# Minibinder design against a PIN domain-containing protein

The target was a PIN domain-containing protein from Pseudomonadota.

Target sequence: MIPAPQKIVLDTNVCLDLFVFRDPRWAALLAALESGAVQAITREDCRMEYLVVLHYPHLPLDEASRAVSAARFDALITLVAPPVSGIRLPVCTDKDDQKFLELARDASADILITKDKALLKLARKTAKAGLFKIMVPEAWLPAG

Starting minibinder sequence: QELSEEELFHIRLLRRYLRKMTLEDLVYILEFAIEFFEENGGHSEESKKMFIEFIEIVEEVEEEVKKEEEEEEEQ

Co-folded model of the target and the binder:
Amino acid sequence: MIPAPQKIVLDTNVCLDLFVFRDPRWAALLAALESGAVQAITREDCRMEYLVVLHYPHLPLDEASRAVSAARFDALITLVAPPVSGIRLPVCTDKDDQKFLELARDASADILITKDKALLKLARKTAKAGLFKIMVPEAWLPAG
Amino acid sequence: QELSEEELFHIRLLRRYLRKMTLEDLVYILEFAIEFFEENGGHSEESKKMFIEFIEIVEEVEEEVKKEEEEEEEQ
Repeated sequence: MIPAPQKIVLDTNVCLDLFVFRDPRWAALLAALESGAVQAITREDCRMEYLVVLHYPHLPLDEASRAVSAARFDALITLVAPPVSGIRLPVCTDKDDQKFLELARDASADILITKDKALLKLARKTAKAGLFKIMVPEAWLPAG
Repeated sequence: QELSEEELFHIRLLRRYLRKMTLEDLVYILEFAIEFFEENGGHSEESKKMFIEFIEIVEEVEEEVKKEEEEEEEQ
């Protein structure tokens, strides 16, 4: 029996780092996504946030690179519509980020990867509730 | 120069995104923008304007984050 890959949720900032800025610090995470070693998931509202952000006119993207960045998201992150769980979540002080917690709970994700301090402050609560881990991208990178 | 309602909305969302980044991240993003400009946009006035505006937004966010940290230290 082959074990299922680790299931992860990426917030919008991490997606931009991976697919727009191509930050070399996260190359191992990107490689894991490309190989299928981890399974990244999204929900339609989270996906739409990424797509809206790509259209900020000041980002260093042109029309072609924007299209590539959108296509990479859709190629590497699986869109899901999980049923809503009744398990209580901690409340994020940034209301626009609550959807990432909902997705991670409802899709039974193992990890939410984020740079957002408001989400990271909730890491102990989600772990104690047995839901998922919350961590920065650097913490995910494999040893060695 | 007047910005359209759509442009103001996009700038507000870009600032929200950038405020969630670390100072180290903002440095990397500035370096990425410089390389992108040099490779893709160094010859047009529109490209220069967009580059300068992006740099200004990132620098404003950096100053806001630093000022907030200083205010917290005073408490």

All structures and binding outcomes here were predicted by computer, and none was measured in an experiment.

## L14I, R16K and A33L

The mutant with L14I, R16K and A33L was predicted to bind less avidly than the baseline, which was the starting design. In the binder's first helix, Leu14 had rested against the target's Tyr56, and Arg16 had formed salt bridges with the target's Asp94, Asp96 and Asp97. Ala33, in the second helix, had touched the target's Pro60.

The mutant could not be placed reliably on the target. Lysine keeps the charge of arginine but loses its broad hydrogen-bonding group, and leucine may have been too bulky for alanine's place. No single change could be blamed, and none was kept.

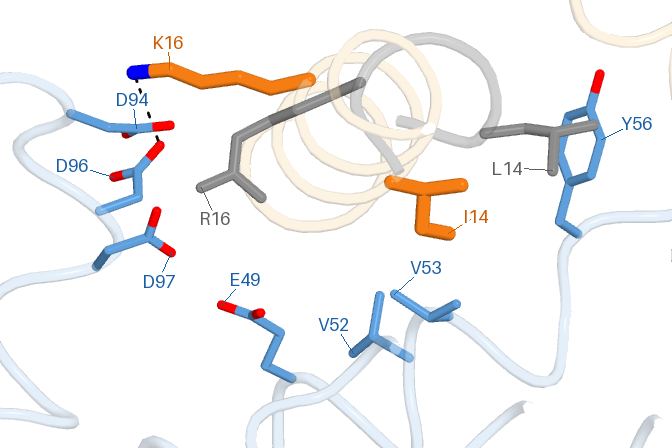
R16K and L14I near the target's Tyr56, Asp94, Asp96 and Asp97, with old side chains in gray, new ones in orange and target residues in blue. Dashes in these pictures mark polar contacts in a single prediction; the description keeps to bonds found in a majority of the models.

## Y17L

With Y17L, predicted affinity was neither raised nor lowered appreciably relative to the baseline. Tyr17, in the binder's first helix, had touched the target's Asn13 and hydrogen-bonded to it through its own backbone. Leucine instead met the target's Thr12 and Val53, and the binder shifted.

The binder's His10 gained a hydrogen bond to the target's Tyr56, and its Leu13 reached the target's Glu49 and Val53. Its His10, Ile11 and Met21 lost touch with the target's Pro57, His58 and Asn13, respectively. Gains and losses apparently balanced, and the baseline stood.

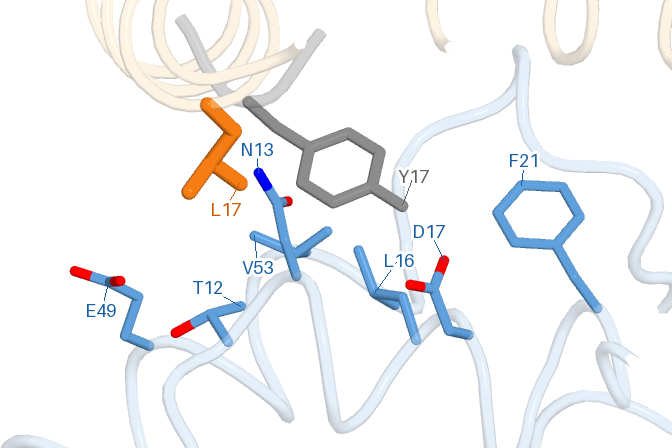
Y17L with the target's Thr12, Asn13, Glu49 and Val53.

## M50H

As far as predicted binding went, M50H was roughly neutral. Met50, in the binder's third helix, had lain against the target's Pro57 and His58. Histidine stayed against Pro57 and hydrogen-bonded to its backbone, but gave up His58. The polar bond may simply have offset the lost packing, and the change was not adopted.

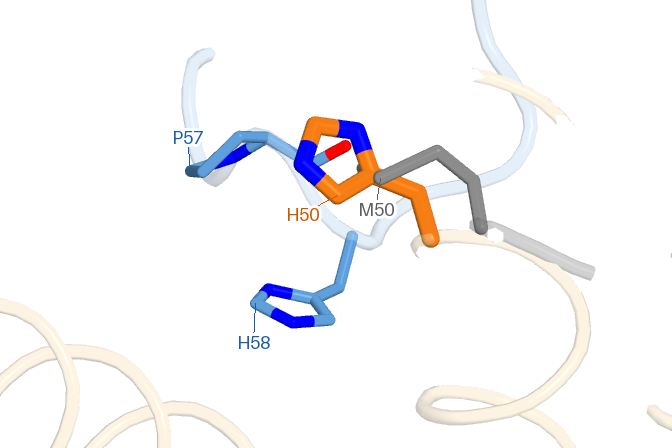
M50H beside the target's Pro57 and His58.

## L14K, R16E and F54R

Swapped into the baseline, L14K, R16E and F54R impaired predicted binding. No dependable complex emerged, so only the old contacts offered clues. Binder residue 16 would now bring a negative charge to the target's Asp94, Asp96 and Asp97. The other changes put charges where the binder's Leu14 had met the target's Tyr56, and where its third-helix Phe54 had covered the target's His58, Leu59 and Pro60. Any of these could have hurt, and all were dropped.

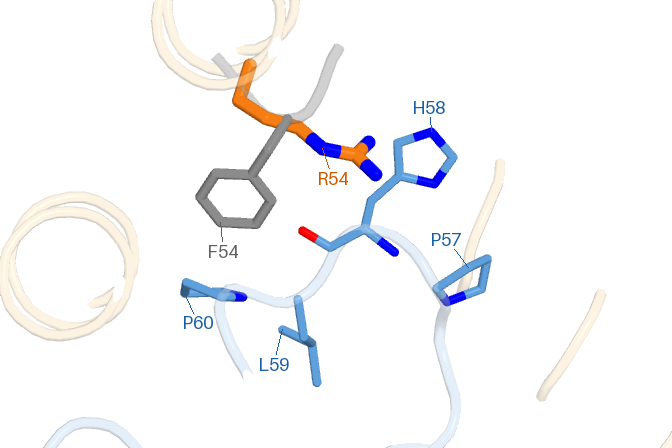
F54R laid onto the baseline's pose, with the target's Pro57, His58, Leu59 and Pro60.

## E24G

E24G seemed to leave predicted affinity lower. Glu24, early in the binder's second helix, had formed a salt bridge with the target's Arg25, and without it the binder's position became uncertain. Glycine cannot pair with a charge and also tends to loosen helices, so either effect might have been responsible. The baseline kept Glu24.

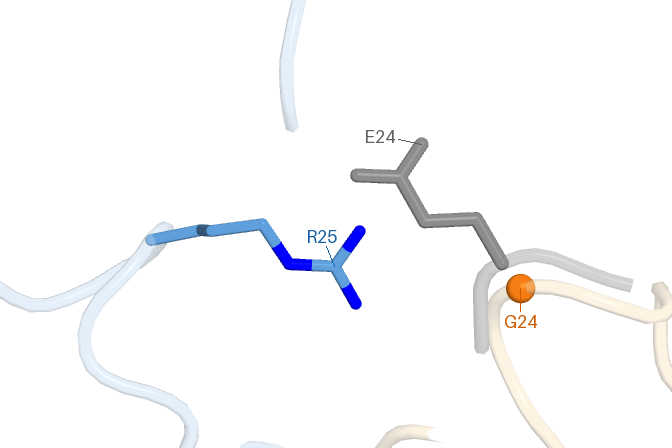
E24G laid onto the baseline's pose, next to the target's Arg25.

## F54S

Against the baseline, F54S came out weaker in predicted binding, with no trustworthy docking. The binder's Phe54 had spread its ring over the target's His58, Leu59 and Pro60, a stretch of loop that a small, polar serine could hardly cover. This single change suggested that the position needed nonpolar bulk, which also fitted the earlier mutant containing F54R. Phe54 stayed.

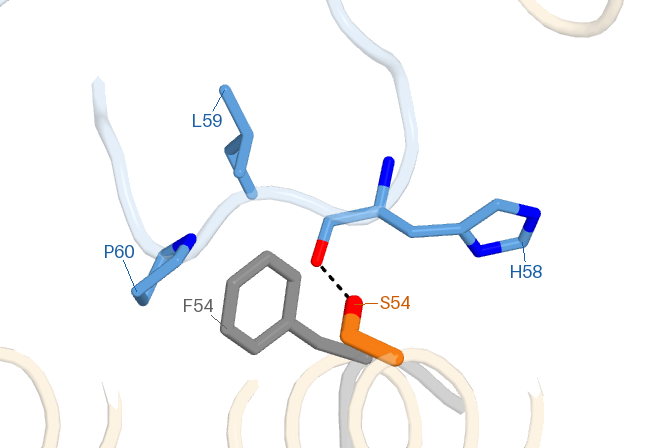
F54S with the target's His58, Leu59 and Pro60.

## E53K

The binder with E53K was expected to bind less avidly than the baseline. Glu53, in its third helix, had leaned on the target's His58 and hydrogen-bonded to it. The mutant's placement was too uncertain to show new contacts. A carboxylate can accept a hydrogen bond from histidine, whereas charged lysine cannot, which may explain the decline. The change was discarded.

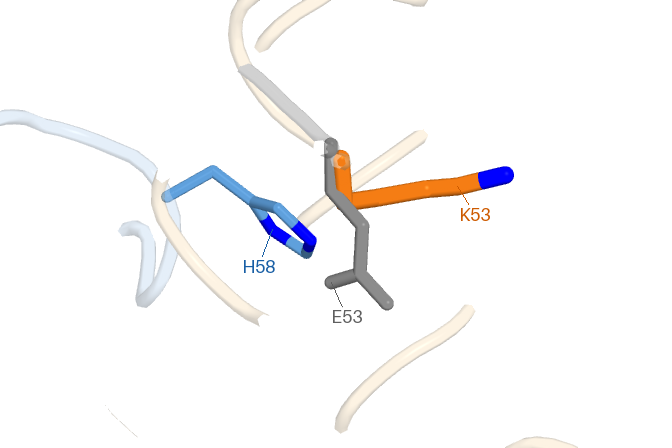
E53K laid onto the baseline's pose, beside the target's His58.

## I11L, F32M and A33K

With I11L, F32M and A33K together, predicted affinity was lowered. The binder's first-helix Ile11 had touched the target's His58. In its second helix, Phe32 had spanned the target's Phe21 and Pro60, with Ala33 also against Pro60.

No convincing binding arrangement was found. Replacing a flat ring with a flexible chain and adding a charge next door could have spoiled this nonpolar patch, but the individual effects were not separable. The baseline was unchanged.

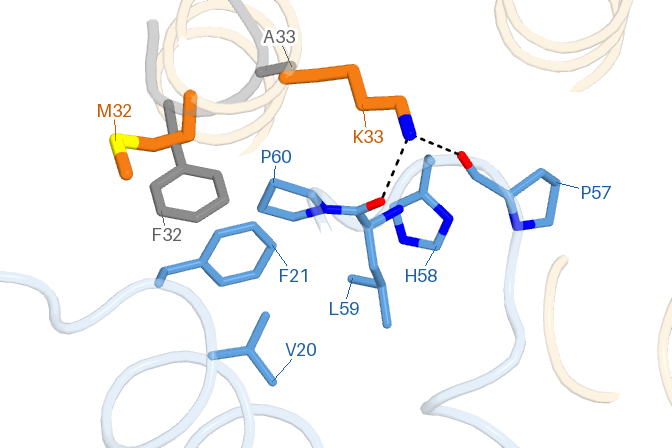
F32M and A33K near the target's Val20, Phe21 and Pro60.

## M21R

For predicted binding, M21R was highly beneficial. Met21, in the loop between the binder's first and second helices, had merely rested against the target's Asn13. Arginine preserved that contact, hydrogen-bonded to both the side chain and the backbone of Asn13, and formed a salt bridge with the target's Asp17.

A long, positively charged hydrogen-bond donor apparently suited this polar site much better than methionine, despite the like charge of the target's Lys115 nearby. This mutant became the baseline.

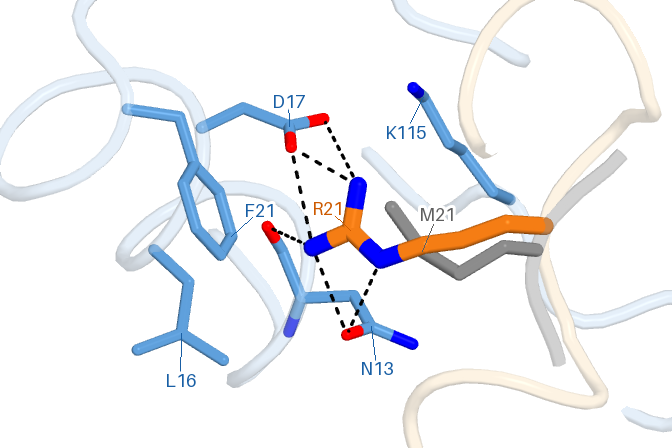
M21R with the target's Asn13, Asp17, Phe21 and Lys115.

## I11L

Swapped into the new baseline, I11L did little to alter predicted binding. Leucine touched the target's His58 just as the binder's Ile11 had, as might be expected of similar nonpolar side chains. Elsewhere, the binder's Arg16 lost its salt bridge to the target's Asp97, and its Ile57 left the target's His58, without evident cost.

This tolerance hinted that F32M or A33K had been the trouble in the earlier combination, although that mutant had lacked Arg21. Ile11 was retained.

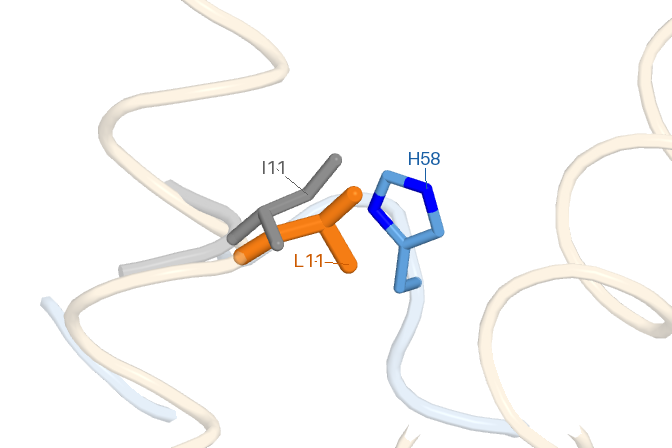
I11L beside the target's His58.

## Y17L alongside Arg21

In the baseline carrying Arg21, Y17L appeared to leave predicted affinity higher. Here the binder's Tyr17 had contacted the target's Thr12, Asn13, Glu49, Val53 and Tyr56, with a hydrogen bond to Glu49. Leucine gave up Glu49 and Tyr56 but kept the rest, including the bond from its own backbone to Asn13.

The binder's Phe9 and His10 gained contact with the target's Val52, and its Ile11 moved from the target's His58 to Tyr56. Its Leu13 lost the target's Tyr56, and its Ile57 lost His58. The smaller side chain may have let the first helix settle better once Arg21 anchored the adjoining loop. That would explain why the same change had been neutral beside Met21. Leu17 joined the baseline.

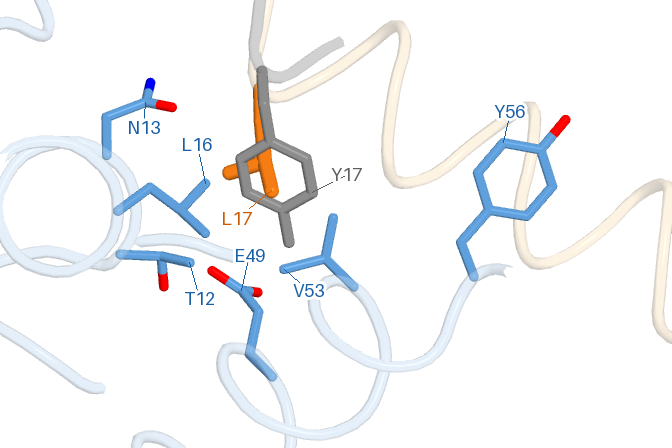
Y17L among the target's Thr12, Asn13, Glu49, Val53 and Tyr56.

## H10Q, E35G and M50H

Against the baseline, the mutant with H10Q, E35G and M50H was stronger in predicted binding. The binder's His10 had lain against the target's Val52 and Tyr56. Glutamine stayed against Tyr56 and hydrogen-bonded to the backbone of the target's Val52 and His55, a role suited to its flexible amide.

The binder's His50 touched and hydrogen-bonded to the target's His58, where Met50 had packed against both Pro57 and His58. Binder residue 35, in the second helix, made no lasting contact as either glutamate or glycine. The binder's Leu14 also gained the target's Val53, and its Ile57 reached the target's Tyr56.

The new hydrogen bonds offered a plausible explanation, but no change could be credited alone, and M50H had been neutral in the starting design. All three were carried forward.

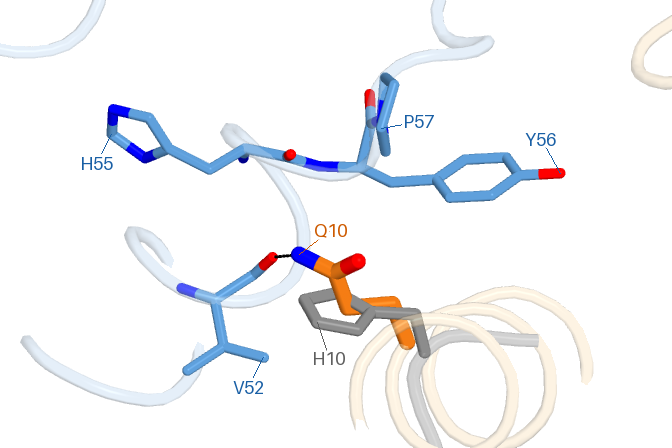
H10Q with the target's Val52, His55, Tyr56 and Pro57.

## E62K

The binder with E62K was expected to bind about as avidly as the baseline. Position 62, in its third helix, had no persistent target contact before or after. The charge reversal was probably too far from the interface to matter, and it was not kept.

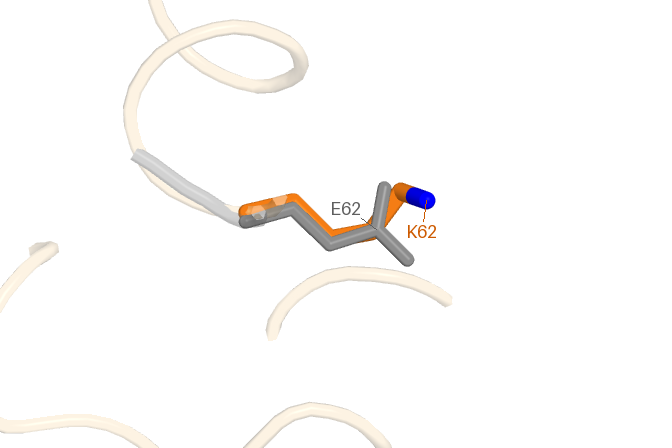
E62K, with no target residue close enough to be drawn.

## F32L

With F32L, predicted affinity was sharply lowered relative to the baseline. The binder's Phe32 had bridged the target's Phe21 and Pro60, whereas leucine reached only Phe21. The binder's Arg16 also lost a hydrogen bond to the backbone of the target's Asp96, and its Tyr28 lost contact with the target's Pro24.

Nonpolar character alone was evidently not enough. The ring's reach and flat face seemed to matter, consistent with the earlier mutant containing F32M. The baseline kept Phe32.

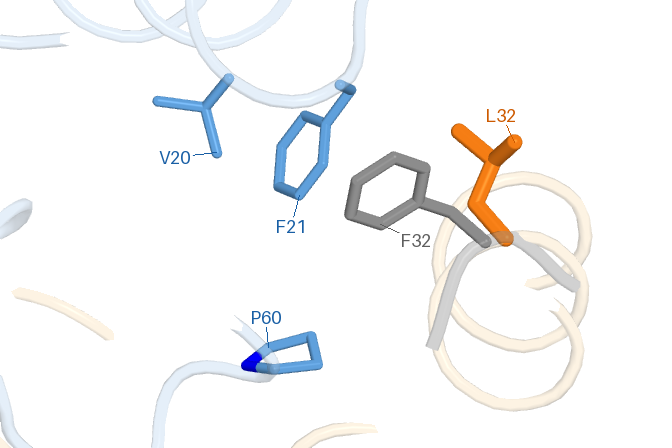
F32L with the target's Val20, Phe21 and Pro60.

## R21H, D25E and F32S

As far as predicted binding went, R21H, D25E and F32S together were severely detrimental, and the binder had no credible position on the target. Histidine is shorter than arginine and mostly uncharged, so it was unlikely to reproduce the bonds from the binder's Arg21 to the target's Asn13 and Asp17. Serine removed the ring spanning the target's Phe21 and Pro60.

The binder's second-helix Asp25 had paired with the target's Arg25 and Lys115 while lying near its Asp17 and Asp23, so a longer acid might have upset that balance. Earlier single changes made positions 21 and 32 the likelier causes, without proving it. None of the changes was retained.

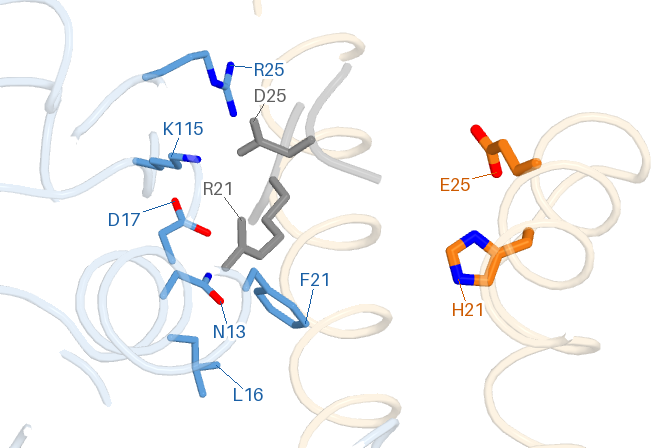
R21H and D25E laid onto the baseline's pose, near the target's Asn13, Asp17, Arg25 and Lys115.

## V27Q

Swapped into the baseline, V27Q left predicted binding essentially unaltered. Neither valine nor glutamine at this position in the binder's second helix made steady contact with the target, which probably explained the tolerance. Val27 stayed.

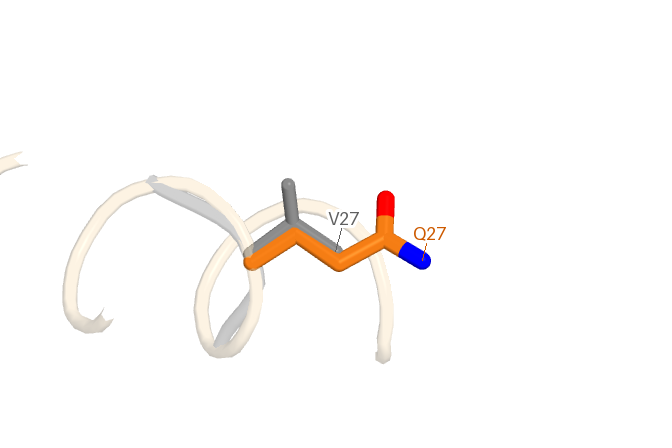
V27Q, with no target residue near enough to be shown.

## The final design

The best design carried H10Q, Y17L, M21R, E35G and M50H. It was predicted to bind far better than the starting design, and its interface was modelled with confidence.

Final sequence: QELSEEELFQIRLLRRLLRKRTLEDLVYILEFAIGFFEENGGHSEESKKHFIEFIEIVEEVEEEVKKEEEEEEEQ

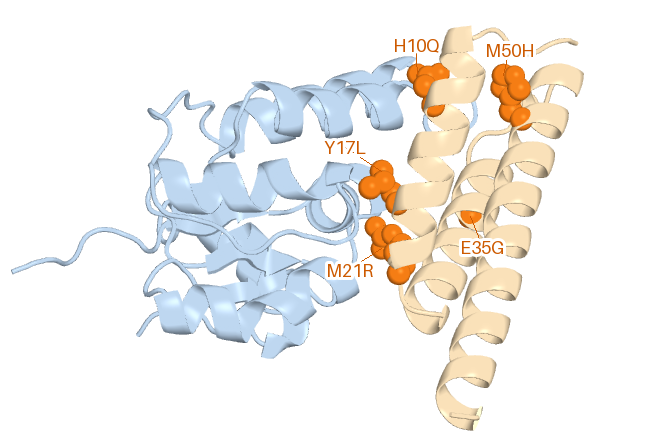
The whole final complex, with the target in pale blue, the binder in pale orange and the side chains that differ from the start as orange spheres.

## What this target wants from a binder

The predictions favored aromatic cover for the target's nonpolar patch, with binder Phe32 across the target's Phe21 and Pro60, and binder Phe54 along the target's His58 to Pro60. Beside the target's His58, they favored keeping the binder's Glu53, while methionine and histidine both served at binder position 50.

On the polar side, the clearest predicted gain came from binder Arg21 engaging the target's Asn13 and Asp17. With it in place, leucine was preferred to tyrosine at binder position 17. The modelled interface also paired the binder's Arg16 and Lys20 with the acidic region around the target's Asp94 and Asp97, and the binder's Glu24 and Asp25 with the target's Arg25. Of these pairing residues, only Glu24 was changed alone. Binder Gln10 supplied hydrogen bonds to the target's backbone, though its benefit was seen only in combination.

The predictions argued against shrinking the binder's Phe32 or Phe54, replacing its Glu24 with glycine, or reversing the charge of its Glu53. Changes at binder positions 14, 16 and 33 fared poorly, but only in groups. Binder positions 11, 27 and 62 tolerated the changes tried without any clear predicted gain.